# Reading an antibody interface on arsenate reductase

The target is arsenate reductase from Streptomyces, an enzyme that reduces arsenate to arsenite. The site spans a loop and helix near its N-terminus and neighbouring stretches rich in charged residues.

Target sequence: MEIWINPACSKCRSAVSLLDAEGADYTVRRYLEDVPSEDEIRAVLDRLGLEPWDITRTREAAAKELGLGEWARDAGARDRWITALAEHPGLIQRPIITADDGTAVVARTEEAVRDALSR

The binder is an antibody Fv, which starts as: VH: EVQLVESGGGLVQPGGSLRLSCAASGLTSNNYYASWVRQAPGKGLEWVSVFTLEGNTYNADSVKGRFTISRDNSKNTLYLQMNSLRAEDTAVYYCARFDLSTDEEVWGQGTTVTVSS VL: DIQMTQSPSSLSASVGDRVTITCRASQSIDDDLNWYQQKPGKAPKLLIYAASYLESGVPSRFSGSGSGTDFTLTISSLQPEDFAIYYCQEGDFDSEQTTFGPGTKVDIK

Backbone model:
């Protein structure tokens, strides 16, 4: 199990607290310090079963400055979105848990964290 | 443990300028989020400005275009440059930090700014 | 922009009382809500993060609940050191902006 976190995010802190309380064996990736490559972002999207716009924090100023609200959300735009997330990793929604079975969830609720633990 | 000390407050006339400093001491890193929060006399807390880990800055609408947050990592110091000051900017100004080396939120003691004729 | 309200604006209570403070957001913020305590002449102190998680070193008599738009801070047995102003706040340090509630003053009866 791996968790992508920003420690300054309260939902990351609560997810880690829950994993610790359950005695889970997991590794931490501080993805703003150890920035994921485009290939790593593609891999995590495949594990999530999601598209890059599904994990983009579009209300952030960086998203507005890039004009992400005007970008297409289709196969033709997919690589452009992934490049944006790699160049602006603060836009990646957090936390993301890759479960032991190799699937992933965006773990912003206790239910989502417990679901990841059950996998 | 990180400690924060604000300075640079004082009395200033409307339209004037002031620069607040927030000096960090203890085991610090350059890896932190920082913000300024103010409190007018007898009033609640109001967020003013943030400096993100990525180096981006954002300001509250009430101060946008007038205030600029910045930092000097060689001095472990955060700044708030305040221009075109108004009476409603009168407040105690706190700096706060989330330091990723300690995973802790830290606040300073505040510095007082009074904008009066 | 998100507007935060708190109720009541002030209350008087005795040591040992159970105190309940509410906070409302103008739109859903999920559980991205913090509670701060501020004593006269002091900086705010974080009590609760993510609506219900107790910050390290905070006494267990403090608890938080809620999600979406409605949130509650509870002090199960008020102590003399708990007389302060309590603020809710939406957002985190990695947010581009945050909003504090107007505060709730807890006084000695």
């Amino acid at each position: 199990m791996e968790i992508w976190i920003n420690p300054a995010c309260s939902k990351c802190r609560s997810a880690v607290s829950l994993l610790d309380a359950e005695g889970a064996d997991y590794t931490v990736r501080r993805y703003l310090e150890d920035v994921p490559s485009e290939d790593e972002i593609r891999a995590v999207l495949d594990r999530l079963g999601l598209e890059p716009w599904d994990i983009t924090r579009t209300r952030e100023a960086a998203a507005k400055e890039l004009g992400l609200g005007e970008w297409a959300r289709d196969a033709g735009a997919r690589d452009r979105w992934i490049t944006a997330l790699a160049e602006h990793p603060g836009l990646i929604q957090r936390p993301i848990i890759t479960a032991d079975d190799g699937t992933a969830v965006v773990a912003r609720t206790e239910e989502a964290v417990r679901d990841a633990l059950s996998r | 443990e990180v400690q924060l000390v604000e300075s640079g407050g004082g009395l200033v006339q409307p339209g004037g300028s002031l620069r607040l400093s927030c000096a960090a001491s203890g085991l610090t890193s350059n890896n932190y989020y920082a913000s300024w929060v103010r409190q007018a006399p007898g009033k609640g807390l109001e967020w003013v400005s943030v400096f993100t880990l990525e180096g981006n800055t954002y300001n509250a609408d009430s101060v946008k275009g007038r205030f600029t947050i910045s930092r000097d990592n060689s001095k472990n110091t955060l700044y708030l440059q305040m221009n075109s000051l108004r009476a409603e900017d009168t407040a105690v100004y706190y700096c706060a930090r989330f330091d990723l080396s300690t995973d802790e939120e830290v606040w300073g003691q505040g510095t007082t700014v009074t904008v009066s004729s | 922009d998100i507007q935060m309200t708190q109720s009541p604006s002030s209350l008087s209570a005795s040591v040992g009382d159970r105190v309940t403070i509410t906070c409302r957001a103008s739109q859903s913020i999920d559980d991205d809500l913090n509670w701060y305590q501020q004593k006269p002449g002091k900086a705010p102190k974080l009590l609760i993060y993510a609506a219900s998680y107790l910050e390290s070193g905070v006494p267990s008599r403090f608890s938080g609940s809620g999600s979406g738009t409605d949130f509650t801070l509870t002090i199960s047995s008020l102590q003399p050191e708990d007389f302060a102003i309590y603020y809710c706040q939406e957002g985190d340090f990695d947010s581009e902006q945050t909003t504090f509630g107007p505060g709730t003053k807890v006084d000695i009866k």

All structures and binding effects here come from computer prediction, not from laboratory measurement.

Binder residues carry H: for the heavy chain or L: for the light chain, numbered sequentially along each. Residues without a prefix belong to the target. Each round makes substitutions in the parent sequence, the best design up to that point.

## The contacts at Lys11 and Pro7

Does the L:D31T variant retain, exceed or fall short of the starting design's binding? It is predicted to exceed it, and becomes the parent sequence.

In CDR-L1, L:Asp31 lies against Lys11 and forms a salt bridge with it. Threonine offers a hydrogen bond instead. Why might giving up a charge help? L:Asp32 already pairs with Lys11 and Arg108, and L:Asp30 is also adjacent, so a neutral hydroxyl may ease the crowding of negative charges while still serving the lysine.

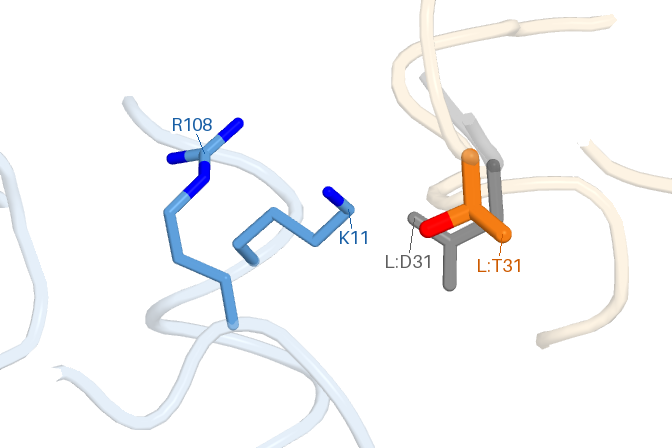
L:D31T beside Lys11 and Arg108, with the old side chain gray, the new one orange and target residues blue. These views use one predicted model apiece and draw its polar contacts as dashes; the text follows the consensus of the predictions, so the two can differ.

Suppose the parent sequence acquires H:D103E + L:F93L: which way does binding move? Downward, the prediction says, so the pair is dropped.

In CDR-H3, glutamate keeps the aspartate's packing on Pro7 and its salt bridge to Arg30. In CDR-L3, leucine only grazes Ala8, as phenylalanine did. These contacts do not explain the decline.

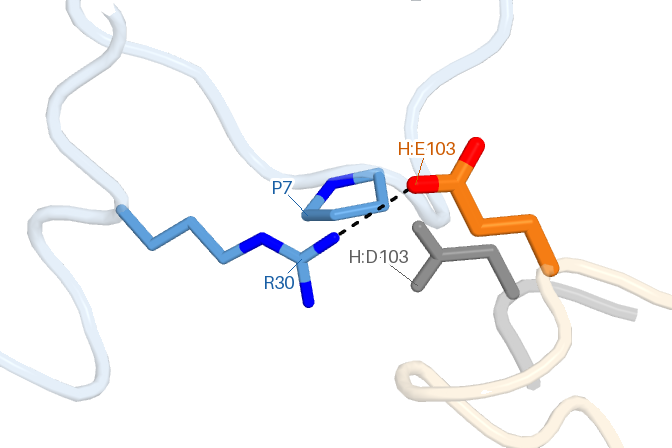
H:D103E with the target's Pro7 and Arg30.

## The helix face and the basic residues near Cys9

Does L:Y49N + L:D94N make the antibody bind better? No, predicted binding is far worse, and the parent sequence stays.

The framework residue L:Tyr49 lays its ring across Ser10, Arg13 and Ser14. In CDR-L3, L:Asp94 hydrogen-bonds to Asn6, rests against Asn6 and Cys9, and pairs with Arg57 and Arg94. The variant cannot be placed reliably on the target. Asparagine removes a broad ring at one position and a charge at the other, and either loss could matter.

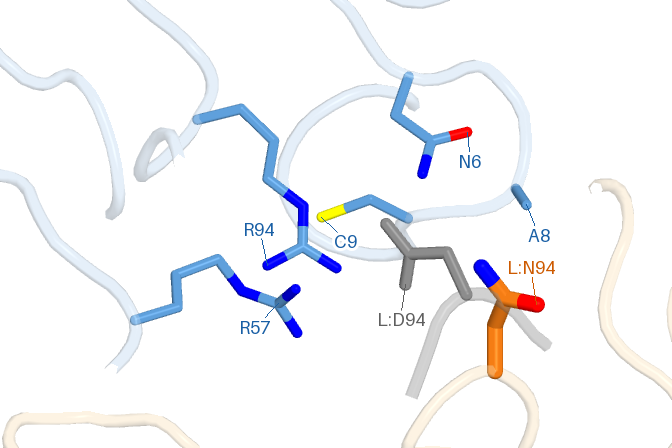
L:D94N among Asn6, Ala8, Cys9, Arg57 and Arg94.

Will L:Y49W + L:Y53N let the antibody engage the target more strongly? Yes, more strongly in the model, and both substitutions are carried forward.

Tryptophan still covers Ser10 and Arg13, though not Ser14. In CDR-L2, L:Tyr53 had leaned on Ser14, while the asparagine finds no lasting partner. Across the interface, H:Glu54 meets Leu32 and H:Tyr58 reaches Ala62 and Glu65, while CDR-H3 gives up some contact with Pro7 and Arg30. The benefit may come from this resettling, and we cannot assign it to either substitution.

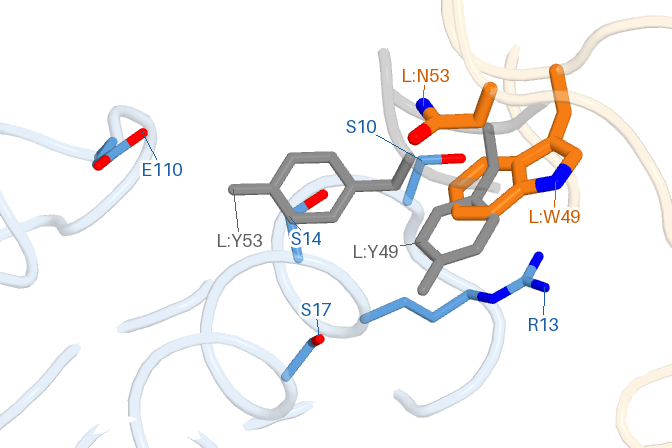
L:Y49W + L:Y53N with Ser10, Arg13, Ser14, Ser17 and Glu110.

## CDR-H2 and the light-chain loops

Does the H:Y58K + L:D94S variant match, surpass or trail the parent sequence? It trails in predicted binding and is set aside.

H:Tyr58 in CDR-H2 rests on Ala61, Ala62 and Glu65, but lysine holds no contact there, despite the available acid. L:Ser94 sits against Ala8 and Cys9 and hydrogen-bonds to Arg94, without the aspartate's salt bridges or its bond to Asn6. The antibody shifts, and CDR-H3 regains contacts with Pro7 and Arg30. Again a ring and a charge leave together, so their costs cannot be separated.

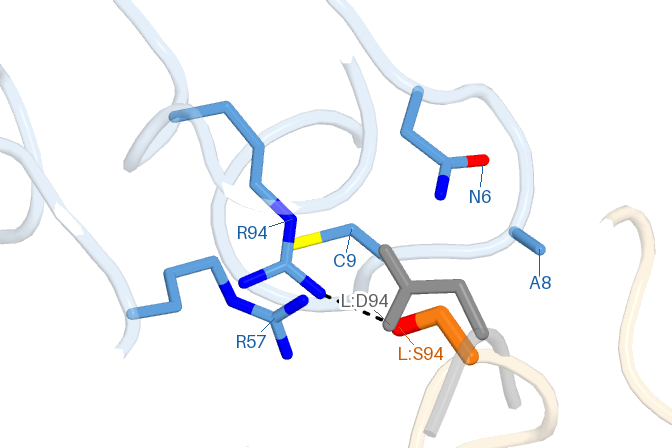
L:D94S with Asn6, Ala8, Cys9, Arg57 and Arg94.

If the parent sequence takes on H:L53F + L:I29T, where does binding go? Sharply downward by prediction, and neither is kept.

H:Leu53 touches Leu32, and phenylalanine extends that contact to Glu33. L:Ile29 only brushes Arg59, and threonine loses that touch. H:Tyr58 also slips off Ala62 and Glu65. The contacts hardly account for so large a drop. Perhaps the ring is awkward here, or the isoleucine supports CDR-L1 from within.

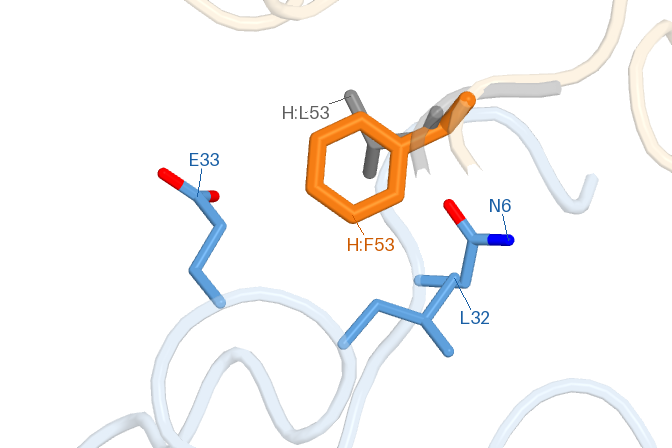
H:L53F near Asn6, Leu32 and Glu33.

Does L:E96Y improve binding? No, the computed binding is much worse, so the parent sequence is unchanged.

L:Glu96 in CDR-L3 sits close to Glu60, a like charge, yet it hydrogen-bonds to the backbone of Ala61 and Ala62, and its own backbone bonds to Glu60. Tyrosine removes the repulsion, still lies against Glu60 and Ala61, and reaches Lys64. However, those backbone bonds disappear, and H:Tyr58 loses Ala62 and Glu65. A bulky ring seems to suit this close polar fit poorly.

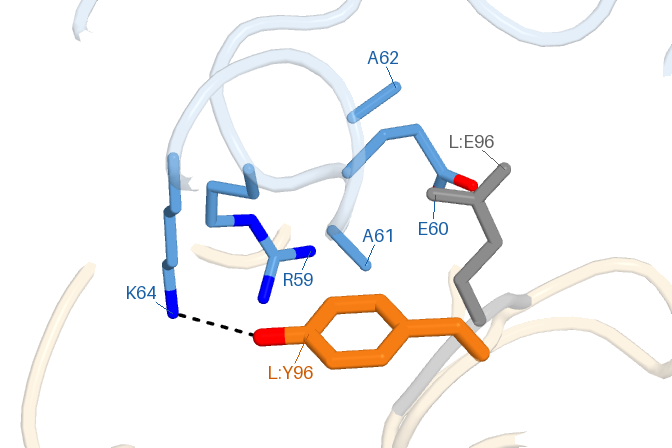
L:E96Y beside Arg59, Glu60, Ala61, Ala62 and Lys64.

Will L:D30G + L:W49Y give a firmer hold on the target? No, a far weaker one is predicted, and the pair is discarded.

In the parent sequence, L:Asp30 forms salt bridges with Lys11 and Arg108, and L:Trp49 covers Ser10 and Arg13. The variant yields no trustworthy arrangement of the complex. Tyrosine has already served at L:49, so suspicion falls on glycine, which removes a charge and may loosen CDR-L1. That remains an inference.

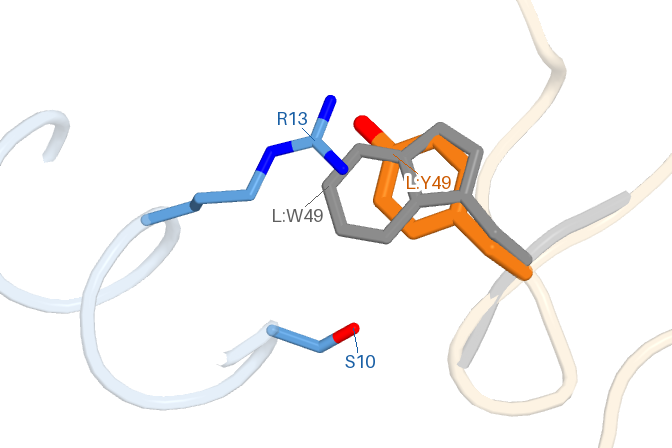
L:W49Y with Ser10 and Arg13, the variant laid onto the earlier design's pose.

Does H:T52Y leave binding level with the parent sequence, above it or below it? Far below, in the prediction, and it is not adopted.

H:Thr52 in CDR-H2 has no regular target partner, and tyrosine just skims Glu60. Although other heavy-chain contacts appear at Asn6, Pro7 and Arg30, H:Glu54 leaves Leu32 and L:Asp30 loses its salt bridges. In this background, the ring may disturb the fit without gaining a useful bond of its own.

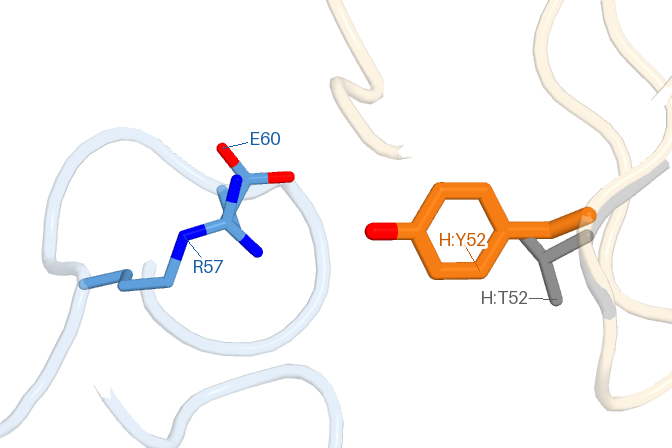
H:T52Y near Arg57 and Glu60.

Imagine the parent sequence with L:W49Y + L:E96S: which way does binding move? Upward, the model suggests, and this becomes the new parent sequence.

L:Tyr49 covers Ser14 as well as Ser10 and Arg13. L:Ser96 keeps the backbone bonds with Glu60 and Ala61, and replaces the repulsion from Glu60 with a hydrogen bond. Heavy-chain contacts grow at Asn6, Pro7 and Glu33 and recede at Leu32 and Ala62. Serine plausibly removes the charge without the bulk that tyrosine brought to L:96, though this round does not isolate its effect.

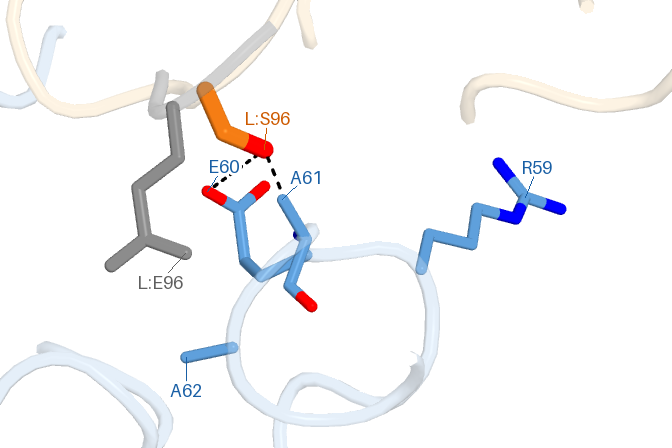
L:E96S with Arg59, Glu60, Ala61 and Ala62.

Does H:L53T + L:D92S make for better binding? No, it is predicted to bind worse, and we keep the parent sequence.

H:Leu53 now only grazes Leu32 and Glu33, and threonine loses even that. In CDR-L3, L:Ser92 preserves the aspartate's hydrogen bonds to the side chain and backbone of Ser10, but not its packing on Cys9 and Ser10. H:Glu54 also loses a bond to the Gly90 backbone, and L:Asp94 its backbone bond to Arg57. Keeping the local hydrogen bonds appears insufficient when the surrounding fit loosens.

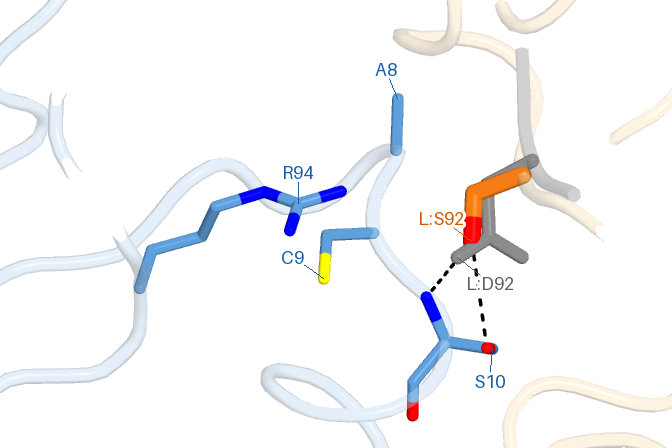
L:D92S beside Ala8, Cys9, Ser10 and Arg94.

## The rim of the interface

Will H:T52Y + L:D30E let the antibody engage more strongly? No, about as strongly by prediction, so the parent sequence stands.

L:Asp30 has only a faint contact with Lys11 in this parent, whereas the longer glutamate pairs with Lys11 and Arg108. H:Tyr52 now hydrogen-bonds to Glu60, unlike the threonine, while H:Glu54 loses Gly90. The tyrosine that was so costly earlier is tolerated here, perhaps because L:96 has changed or because L:Glu30 compensates.

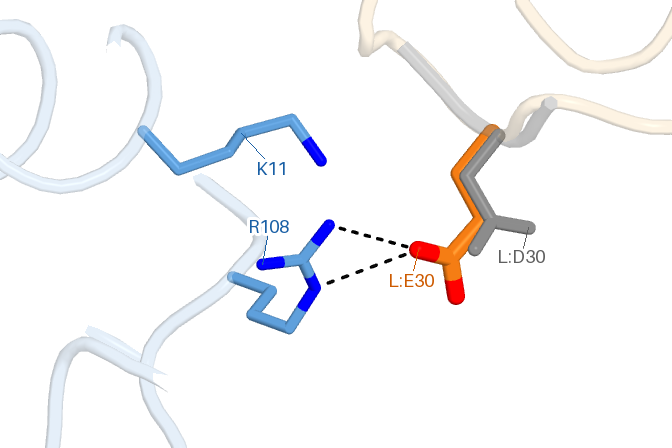
L:D30E with Lys11 and Arg108, in the variant that also carries H:T52Y.

Does the L:D30E + L:T98W variant retain, exceed or fall short of the parent's binding? It roughly retains it in the model, and is not taken forward.

L:Glu30 pairs with Arg108, and L:Asp92 gains a salt bridge to Arg94. At L:98 in CDR-L3, neither threonine nor tryptophan settles against the target. Extra salt bridges need not help, possibly because exposed charges are already well served by water.

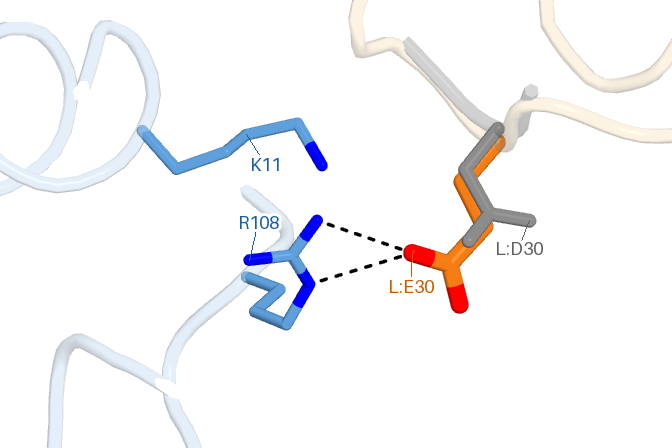
L:D30E with Lys11 and Arg108, in the variant that also carries L:T98W.

Were the parent sequence to acquire H:E105I, where would binding go? Probably nowhere: the prediction stays about flat, and glutamate remains.

H:Glu105 in CDR-H3 has no persistent target contact, and isoleucine merely brushes Arg13. The position seems too peripheral for this change in chemistry to matter.

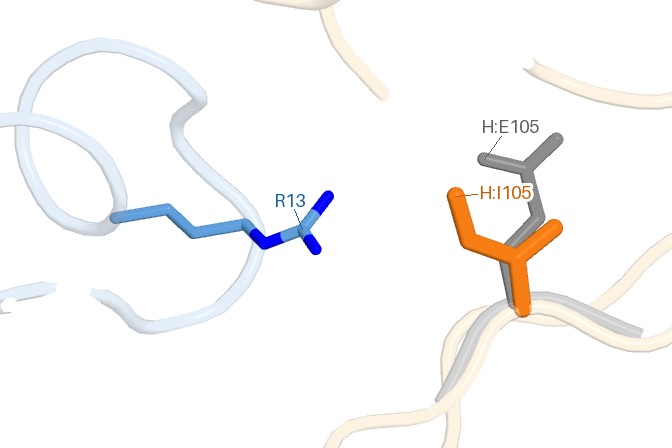
H:E105I near Arg13.

## What the target wants

The best design carries L:D31T + L:Y53N + L:E96S, with L:49 back at its original tyrosine. It has a confidently modelled interface, in which L:Asn53 now hydrogen-bonds to Ser14, and is predicted to bind far better than the start.

Its sequence is: VH: EVQLVESGGGLVQPGGSLRLSCAASGLTSNNYYASWVRQAPGKGLEWVSVFTLEGNTYNADSVKGRFTISRDNSKNTLYLQMNSLRAEDTAVYYCARFDLSTDEEVWGQGTTVTVSS VL: DIQMTQSPSSLSASVGDRVTITCRASQSIDTDLNWYQQKPGKAPKLLIYAASNLESGVPSRFSGSGSGTDFTLTISSLQPEDFAIYYCQEGDFDSSQTTFGPGTKVDIK

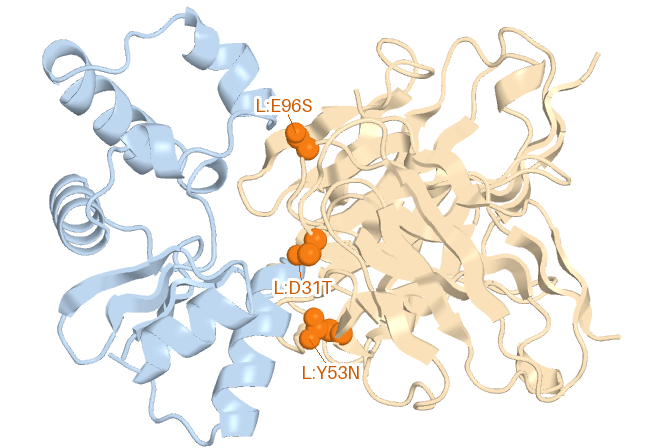
The whole final complex, with the target pale blue, the binder pale orange and side chains that differ from the start as orange spheres.

The predictions favor acids facing the target's basic residues: L:Asp32 at Lys11 and Arg108, L:Glu55 at Arg13, L:Asp94 at Arg57 and Arg94, and H:Asp103 at Arg30. L:Asp92 fits against Cys9 and Ser10. They also favor an aromatic ring at L:49 over the helix and H:Tyr58 against Ala61, while H:Tyr33, H:Phe98 and H:Leu100 cover Asn6 to Ala8. Several of these positions were never varied, and the others only in pairs.

Small, neutral hydrogen-bonding side chains suit L:31 at Lys11, L:53 at Ser14 and L:96 at Glu60. The predictions argue against a bulky ring at L:96 and, less directly, against glycine at L:30, loss of the charge at L:94 or replacement of H:Leu53. Tyrosine at H:52 is a risk that depends on the surrounding sequence, and extra salt bridges or hydrophobic bulk at the rim bring no clear predicted gain.